# A minibinder against a bacterial protein-tyrosine-phosphatase

Target phosphatase: MKKILFVCLGNICRSPTADGVLRKLIVDAGLEKRFLVDSAGTGDWHIGRAPDPRTIKFAAKRGYDLSVLRARLVTQDDFDEFDYILAMDKSNLANLQKMKPAHFTGHLGLFMDFAPHLEYREVPDPYHGDAEDFERVLDLVEETAQHFLKKIV

Starting minibinder, 87 residues: MKRLIRRFSVGGVDVEVYLVEADGERIRIVAFTRPDRPRPYYIAFADPDGNLLSSYDGLESREEQEELLEELLEEADEVEEEEEPPF

Modelled complex:
Amino acid sequence: MKKILFVCLGNICRSPTADGVLRKLIVDAGLEKRFLVDSAGTGDWHIGRAPDPRTIKFAAKRGYDLSVLRARLVTQDDFDEFDYILAMDKSNLANLQKMKPAHFTGHLGLFMDFAPHLEYREVPDPYHGDAEDFERVLDLVEETAQHFLKKIV
Amino acid sequence: MKRLIRRFSVGGVDVEVYLVEADGERIRIVAFTRPDRPRPYYIAFADPDGNLLSSYDGLESREEQEELLEELLEEADEVEEEEEPPF
């Protein structure tokens, strides 16, 4: 079984979107026994909360139910559990690199590296944006998750 | 100095965030739970803006968590109340 952790700042917008999208791709492909997906944040503001209502709304329009997800912090035991730790942006990645223990042998990197054909290298933070920003997150995440899953299957 | 700046509890997830000062540096001490874990009690450190710096491994009991938290808070100076974060 391969375990995938998506990480953004607050764990209420970007990483829950990636979490829900990849979960649905895995289910639709019949791969539930091969993969486990989770998400977490590097900031302490939203622990225990559901995703941003706008994140839930826009994901639901595309058939992703994110409403059951709850924000949490990254913890040291995540480096023992996960094979892929995928940061939404370079700031998230830098934070994770500082926390990474020497014994971690998995993959730590940017999520968007799995979609090198796209001009975006990071998933932009939609928190202070409008509808267009939340749709952009979904567009980037959907495309990248498809390529990611293909590569790790 | 120490000040409780956030408390939240739902569905077995408990969170307390303290803003503290030690040796002229301000940090947050974050006590929280991951109820699905076999060692579900955690303490983490964050910078004054709330960005994670480090965490302890999970603890087995709330008593262990409370004891560690009390020890950390007793060693630190107290700081003034902060406003709710903007994000």
């Amino acid at each position: 079984m391969k375990k995938i952790l998506f990480v953004c700042l607050g764990n209420i917008c970007r990483s829950p979107t990636a979490d829900g999208v990849l979960r649905k791709l895995i289910v639709d492909a019949g791969l539930e026994k091969r993969f486990l997906v989770d998400s977490a944040g590097t900031g302490d503001w939203h622990i225990g909360r559901a995703p941003d209502p706008r994140t839930i709304k826009f994901a639901a329009k595309r058939g992703y139910d994110l409403s059951v997800l709850r924000a949490r912090l990254v913890t040291q035991d995540d480096f023992d559990e996960f094979d892929y730790i995928l940061a939404m942006d370079k700031s998230n990645l830098a934070n994770l690199q500082k926390m990474k223990p020497a014994h971690f042998t998995g993959h730590l990197g940017l999520f968007m590296d799995f979609a090198p054909h796209l001009e975006y290298r990071e998933v932009p933070d939609p928190y202070h944006g409008d509808a267009e920003d939340f749709e952009r997150v979904l567009d980037l995440v959907e495309e990248t998750a498809q390529h990611f899953l293909k590569k790790i299957v | 100095m120490k000040r409780l700046i956030r408390r939240f509890s739902v569905g077995g997830v408990d969170v307390e965030v303290y803003l503290v000062e030690a040796d002229g540096e301000r940090i947050r001490i974050v006590a929280f739970t991951r109820p699905d874990r076999p060692r579900p009690y955690y303490i983490a450190f964050a910078d004054p803006d709330g960005n994670l710096l480090s965490s302890y491994d999970g603890l087995e009991s709330r008593e262990e968590q409370e004891e560690l938290l009390e020890e950390l808070l007793e060693e630190a100076d107290e700081v003034e109340e902060e406003e709710e974060p903007p994000f």

The site centred on two stretches of the target: a loop from T42 to R49, and a segment running from R72 through L73, V74 and T75 into a helix bearing the acidic D77, D78 and E81. The target's helical residues N95 and M99 bordered it.

In the starting design, binder strands 1 to 3 lay against the T42–R49 loop, while strand 5 hydrogen-bonded to its backbone. Binder F32 and Y42 covered target T75, and the binder's loop residues R34 and R37 reached the acidic helix. All structures and all statements about binding here came from computation, and none was measured in an experiment.

## Strand 5 and the surroundings of target D44

The first variant, binder D49R, ranked level with the starting design. This loop position hydrogen-bonded to target W45 through its backbone, which arginine did as well, so the reversed charge apparently mattered little. Binder F8 lost its contact with target R49, and the starting design remained the running best.

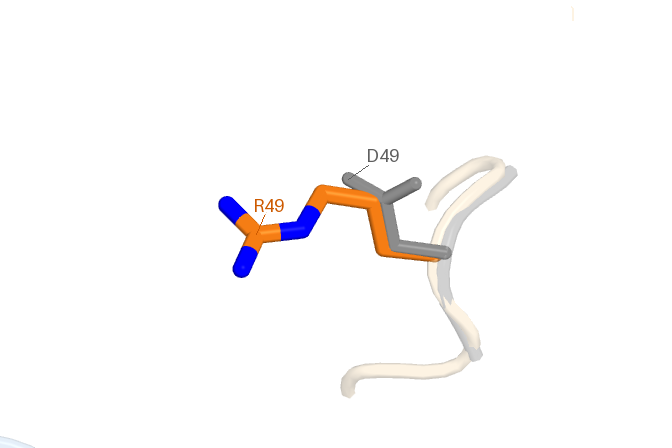
Binder D49R, with the old side chain gray and the new one orange; target residues, blue in close-ups, were too distant to be drawn. In every panel, a dashed line is a polar contact in that particular model; the text follows the consensus of the predictions, so the two can differ.

L52V+S61T ranked better and became the running best. On strand 5, valine kept leucine's backbone hydrogen bond with target T42 and its packing against T42, L73 and M99, but no longer reached V74. Binder S55 came to rest on target T75, and binder D57 moved near the like-charged target D77. Loop position 61 had no lasting target contact with either residue. That made the shorter, strand-favoring valine the likelier cause, although the paired mutations could not be separated.

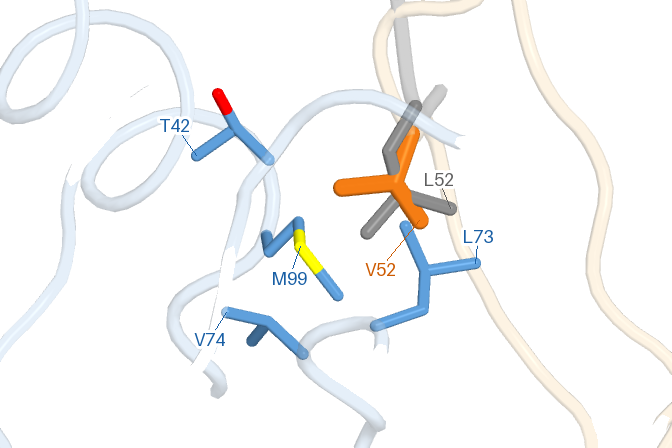
Binder L52V beside target T42, L73, V74 and M99.

R28N+P85F scored below the running best. On strand 3, R28 had formed a salt bridge with target D44 and leaned on W45, whereas asparagine offered only a hydrogen bond to D44. Binder R6 picked up a salt bridge to that aspartate, and loop position 85 stayed out of regular contact. Losing the charge at position 28 was a plausible cost, though this variant did not isolate it.

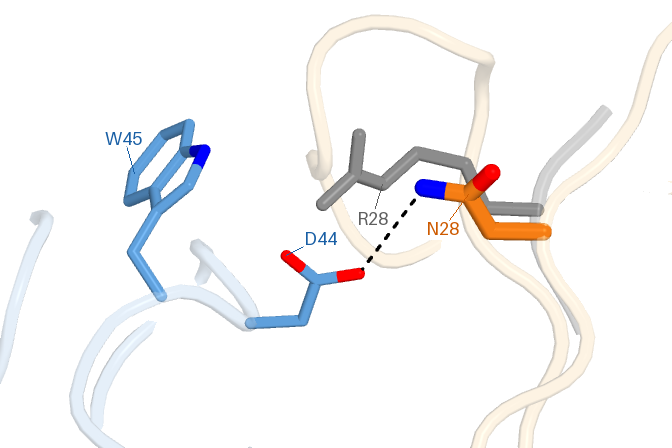
Binder R28N with target D44 and W45.

With V17I, predicted affinity was essentially unchanged. The extra carbon on strand 2 turned a glancing contact with target D44 into packing, but more hydrocarbon against a charged residue may have been worth little. The mutation was not kept.

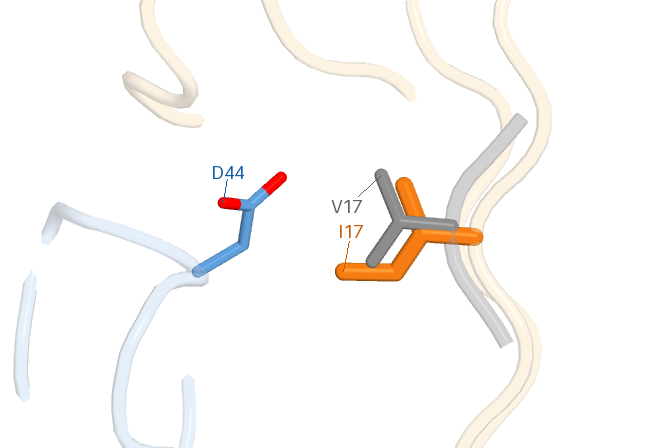
Binder V17I next to target D44.

D49W scored about the same as the running best and was set aside. Tryptophan preserved the backbone hydrogen bond to target W45, and its large ring found no contact of its own.

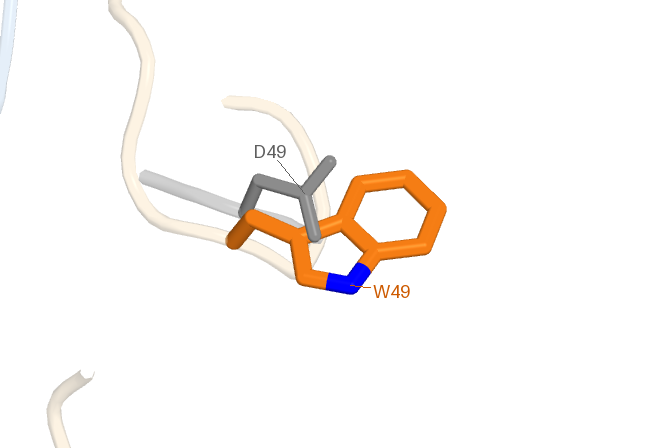
Binder D49W, with no target residue near enough to draw.

P85Y also left the ranking where it was and was dropped. Neither proline nor tyrosine engaged the target consistently from this loop. Tolerance of an aromatic ring here suggested that R28N had been the costly half of R28N+P85F.

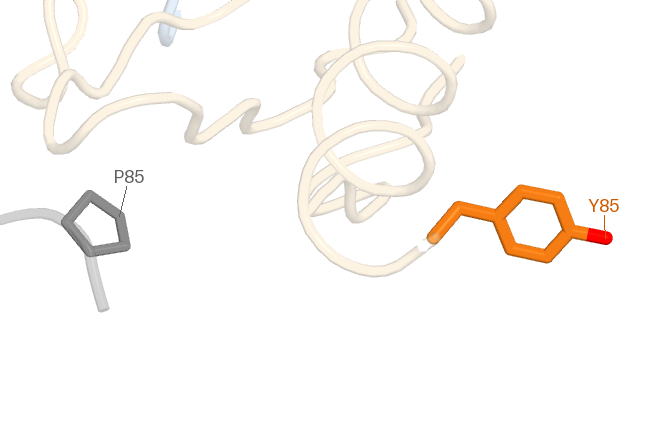
Binder P85Y, with the old binder overlaid on the new pose and no target residue in drawing range.

## The sheet across target D44, G48 and L73

R28L was predicted to bind far worse. Leucine only grazed target D44, giving up both the salt bridge and the contact with W45. Binder R6 bridged to D44 instead and binder V10 met target R49, but these did not compensate. A short nonpolar side chain appeared to be a poor neighbor for the carboxylate.

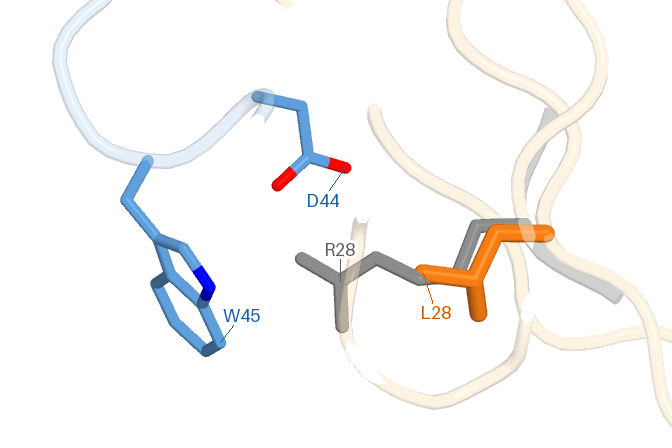
Binder R28L with target D44 and W45.

A46Y+S55Y ranked far worse than the running best. On strand 4, A46 had just brushed target D44, and its replacement packed against L73. On strand 5, S55 had touched target T75 and hydrogen-bonded to the Q76 backbone, while Y55 hydrogen-bonded to Q76 and lay against Q76 and M99.

Binder N51 and V52 gained contacts with target N95, but the backbone bonds from binder D49 to target W45 and from binder G50 to target D44 disappeared, as did the packing of binder V13 on target G48. The added bulk seemed to lever the binder away from that loop, though neither tyrosine could be blamed alone.

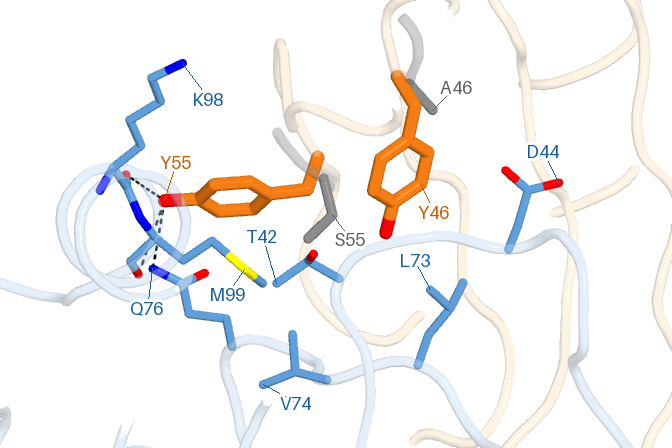
Binder A46Y+S55Y among target T42, D44, L73, V74, Q76, K98 and M99, with the old binder overlaid on the new pose.

By the model, R28F was far less likely to bind. Like leucine, phenylalanine made only marginal contact with target D44 and lost W45, and the same new contacts arose at binder R6 and V10. A larger nonpolar group was thus no substitute for arginine, which pointed to charge and hydrogen bonding as the needs of this position.

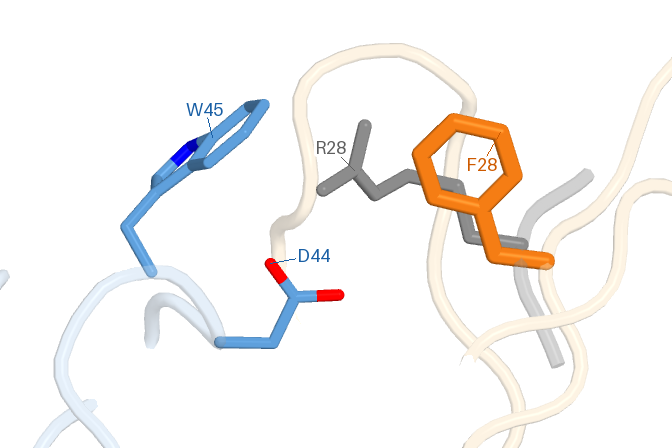
Binder R28F with target D44 and W45.

Predicted affinity was lower for V13T+V52L. On strand 2, threonine lost valine's packing against target G48 and merely skimmed I47. The restored leucine regained target V74, while binder S55 left target T75 and binder D57 drew away from target D77, undoing the shifts seen with L52V+S61T. Binder R6 added polar contacts to target D44. The result fitted a preference for valine at 52, but V13T could also have contributed.

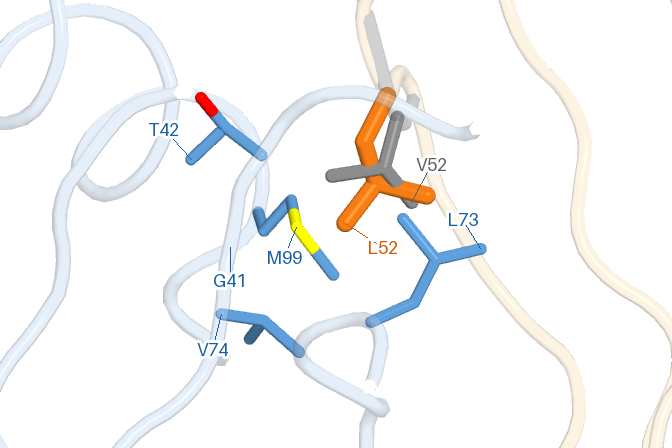
Binder V52L among target G41, T42, L73, V74 and M99.

## Target N95 and the T42–R49 loop

N51V scored above the running best and was carried forward. Asparagine on strand 5 had sat loosely near target L9, T42, G43 and N95, whereas valine packed against N95. Firmer packing may have helped, as may the preference of a β-branched residue for an extended backbone between G50 and V52, the binder residues paired with the target loop.

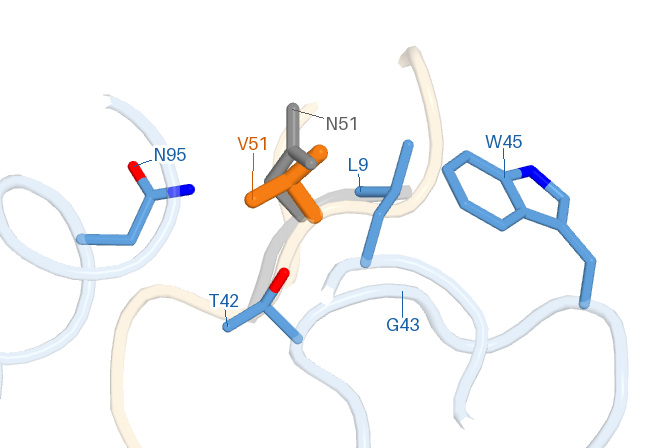
Binder N51V with target L9, T42, G43, W45 and N95.

V10A was predicted to bind better and joined the running best. Valine on strand 1 had contacted target G48, while alanine lay against both G48 and R49. Binder G11 also gained a backbone-to-backbone hydrogen bond with target G48. The smaller side chain probably let the two main chains approach more closely.

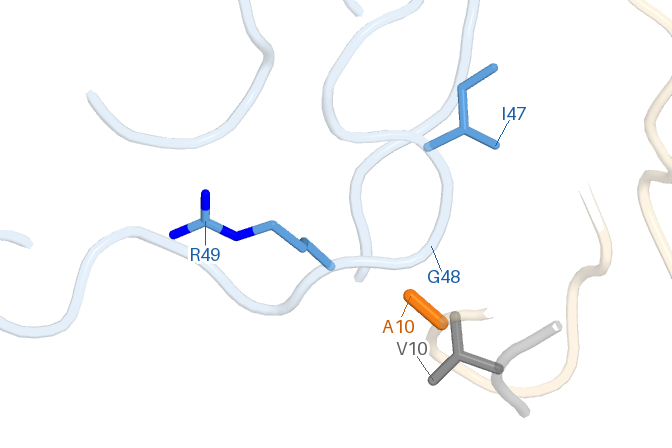
Binder V10A against target I47, G48 and R49.

A46T made no appreciable difference to the ranking and was not retained. Threonine hydrogen-bonded to target D44 and packed against it, where alanine had hardly reached. The contacts did not explain why this brought no gain.

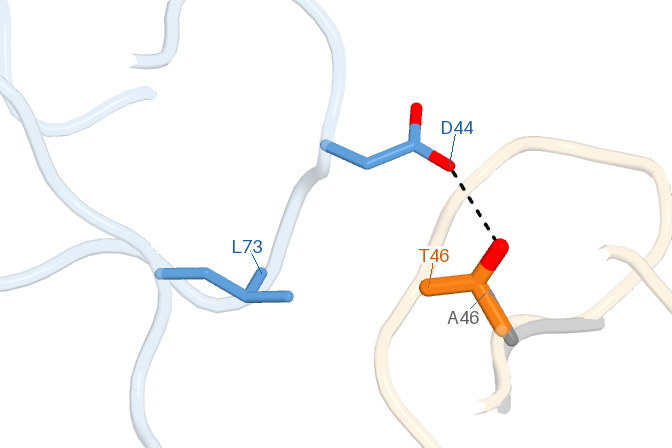
Binder A46T near target D44 and L73.

V52P scored far below the running best. Proline still touched target T42 and M99, but lost L73 and the backbone hydrogen bond with T42. The backbone bonds from binder D49 and G50 to the target loop went too, along with the contact between binder S55 and target T75. Proline has no amide hydrogen and constrains the main chain, so it likely disrupted pairing along this whole stretch.

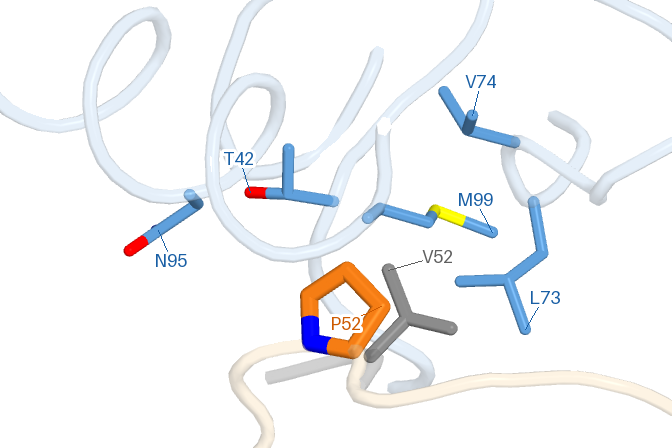
Binder V52P with target T42, L73, V74, N95 and M99.

D49Y tied, roughly, with the running best, which kept its aspartate. The backbone hydrogen bond to target W45 persisted, as it had with arginine and tryptophan. This position appeared to contribute through its main chain.

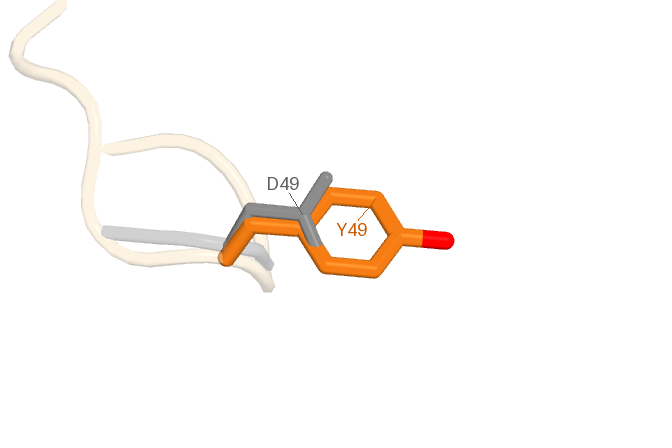
Binder D49Y, with no target residue close enough to show.

## Target L73–Q76 and the acidic helix

For Y42W, predicted affinity was far lower. Tyrosine on strand 4 had packed against target T75 and D77 and hydrogen-bonded to D77. Tryptophan kept the packing without the hydrogen bond. Binder S55 also left target T75, and binder D57 moved away from target D77 and D80. Any relief of charge repulsion was apparently outweighed by the missing hydroxyl or the wider ring.

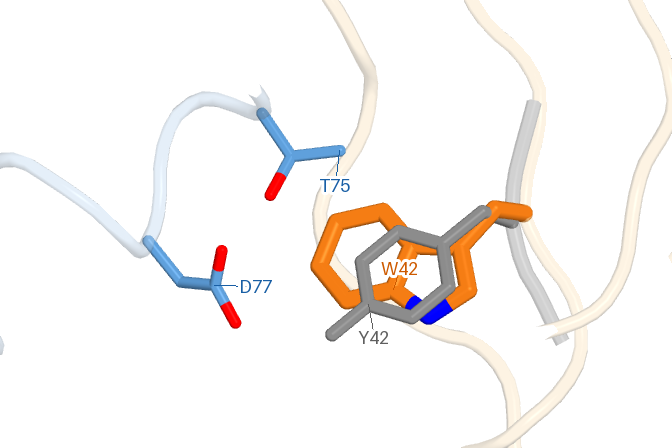
Binder Y42W over target T75 and D77.

V52Q ranked worse. Glutamine retained the backbone bond with target T42 and the packing on T42, L73 and M99, and added a hydrogen bond to the V74 backbone. However, binder V51 lost target N95 and binder S55 lost target T75. As with leucine, a longer side chain at 52 seemed to reach target V74 at the expense of neighboring contacts.

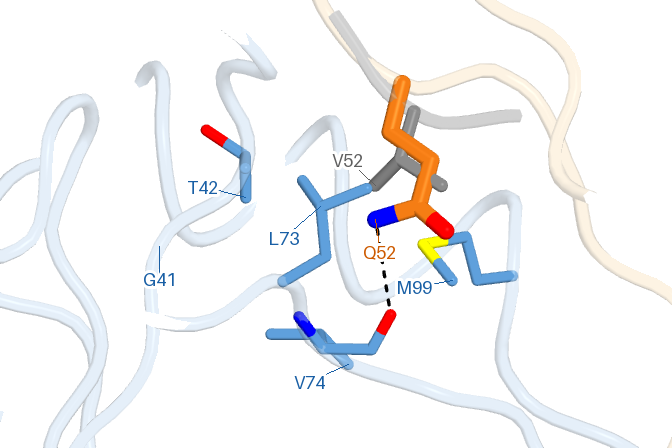
Binder V52Q among target G41, T42, L73, V74 and M99.

R37K was about as likely to bind as the running best, by the model, and was not adopted. Arginine in this loop had formed salt bridges with target D77 and E81, and lysine kept only the one to E81. The link to D77 may have been dispensable because binder R34 and Y42 also engaged that residue.

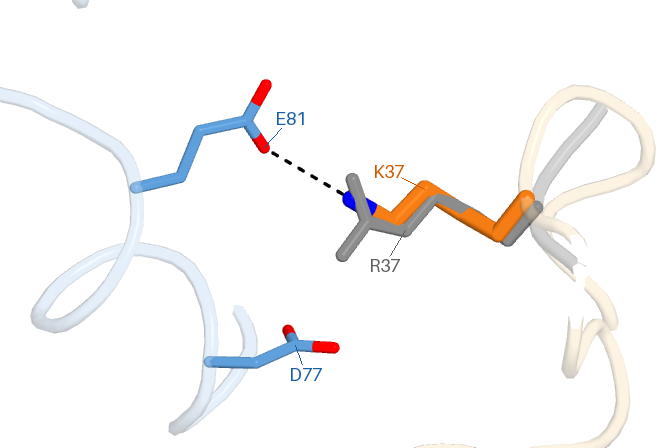
Binder R37K facing target D77 and E81.

S55L was predicted to bind worse. Leucine stayed against target T75 but could not replace serine's hydrogen bond to the Q76 backbone. Binder R28, R34 and R37 gained some packing, while binder Y42, V51 and V52 lost theirs on target D77, N95 and M99, respectively. A small hydroxyl-bearing residue seemed to seat strand 5 better.

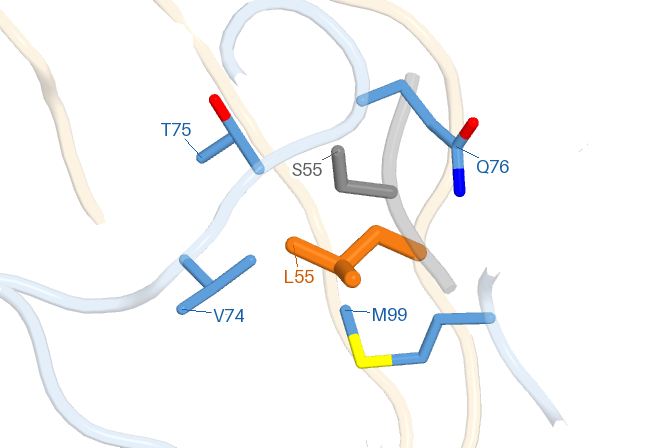
Binder S55L beside target V74, T75, Q76 and M99.

## The whole interface

The overall best design carried V10A+N51V+L52V+S61T and ranked far better than the start, with a confidently predicted interface.

Final sequence: MKRLIRRFSAGGVDVEVYLVEADGERIRIVAFTRPDRPRPYYIAFADPDGVVLSSYDGLETREEQEELLEELLEEADEVEEEEEPPF

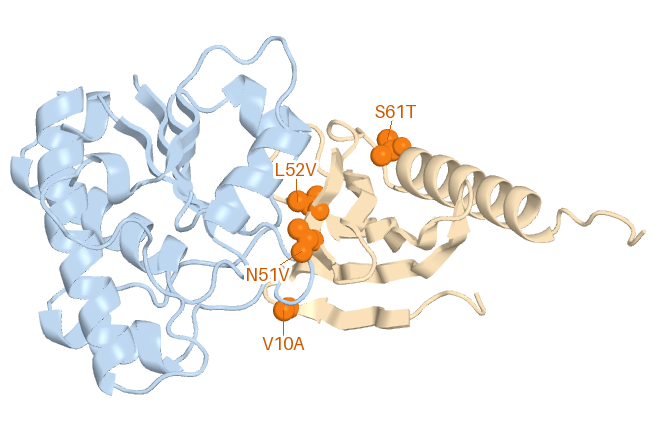
The final complex, with the target pale blue, the binder pale orange and the side chains that differ from the start as orange spheres.

The predictions favored a binder whose backbone lay close along the target's T42–R49 loop, with binder G11, D49, G50 and V52 hydrogen-bonding to target G48, W45, D44 and T42, respectively. Compact side chains suited this arrangement: alanine at binder position 10, valine at 51 against target N95, probably valine at 52 against target L73 and M99, and serine at 55 beside the target's Q76 backbone.

They also favored polar partners for the target's carboxylates, above all binder R28 for D44 and binder Y42 for D77. Either arginine or lysine served at binder position 37. Binder F32 on target L73 and T75, and binder R34 on target D77 and D78, remained in the final interface but were never varied.

The changes to avoid, by the model, were nonpolar residues at binder position 28, tryptophan at 42, proline or longer side chains at 52, leucine at 55, and paired tyrosines at 46 and 55. The single substitutions tried at 17, 46, 49 and 85 made little difference. Added side-chain contacts did not raise predicted affinity when they came at the cost of the backbone hydrogen bonds to this target.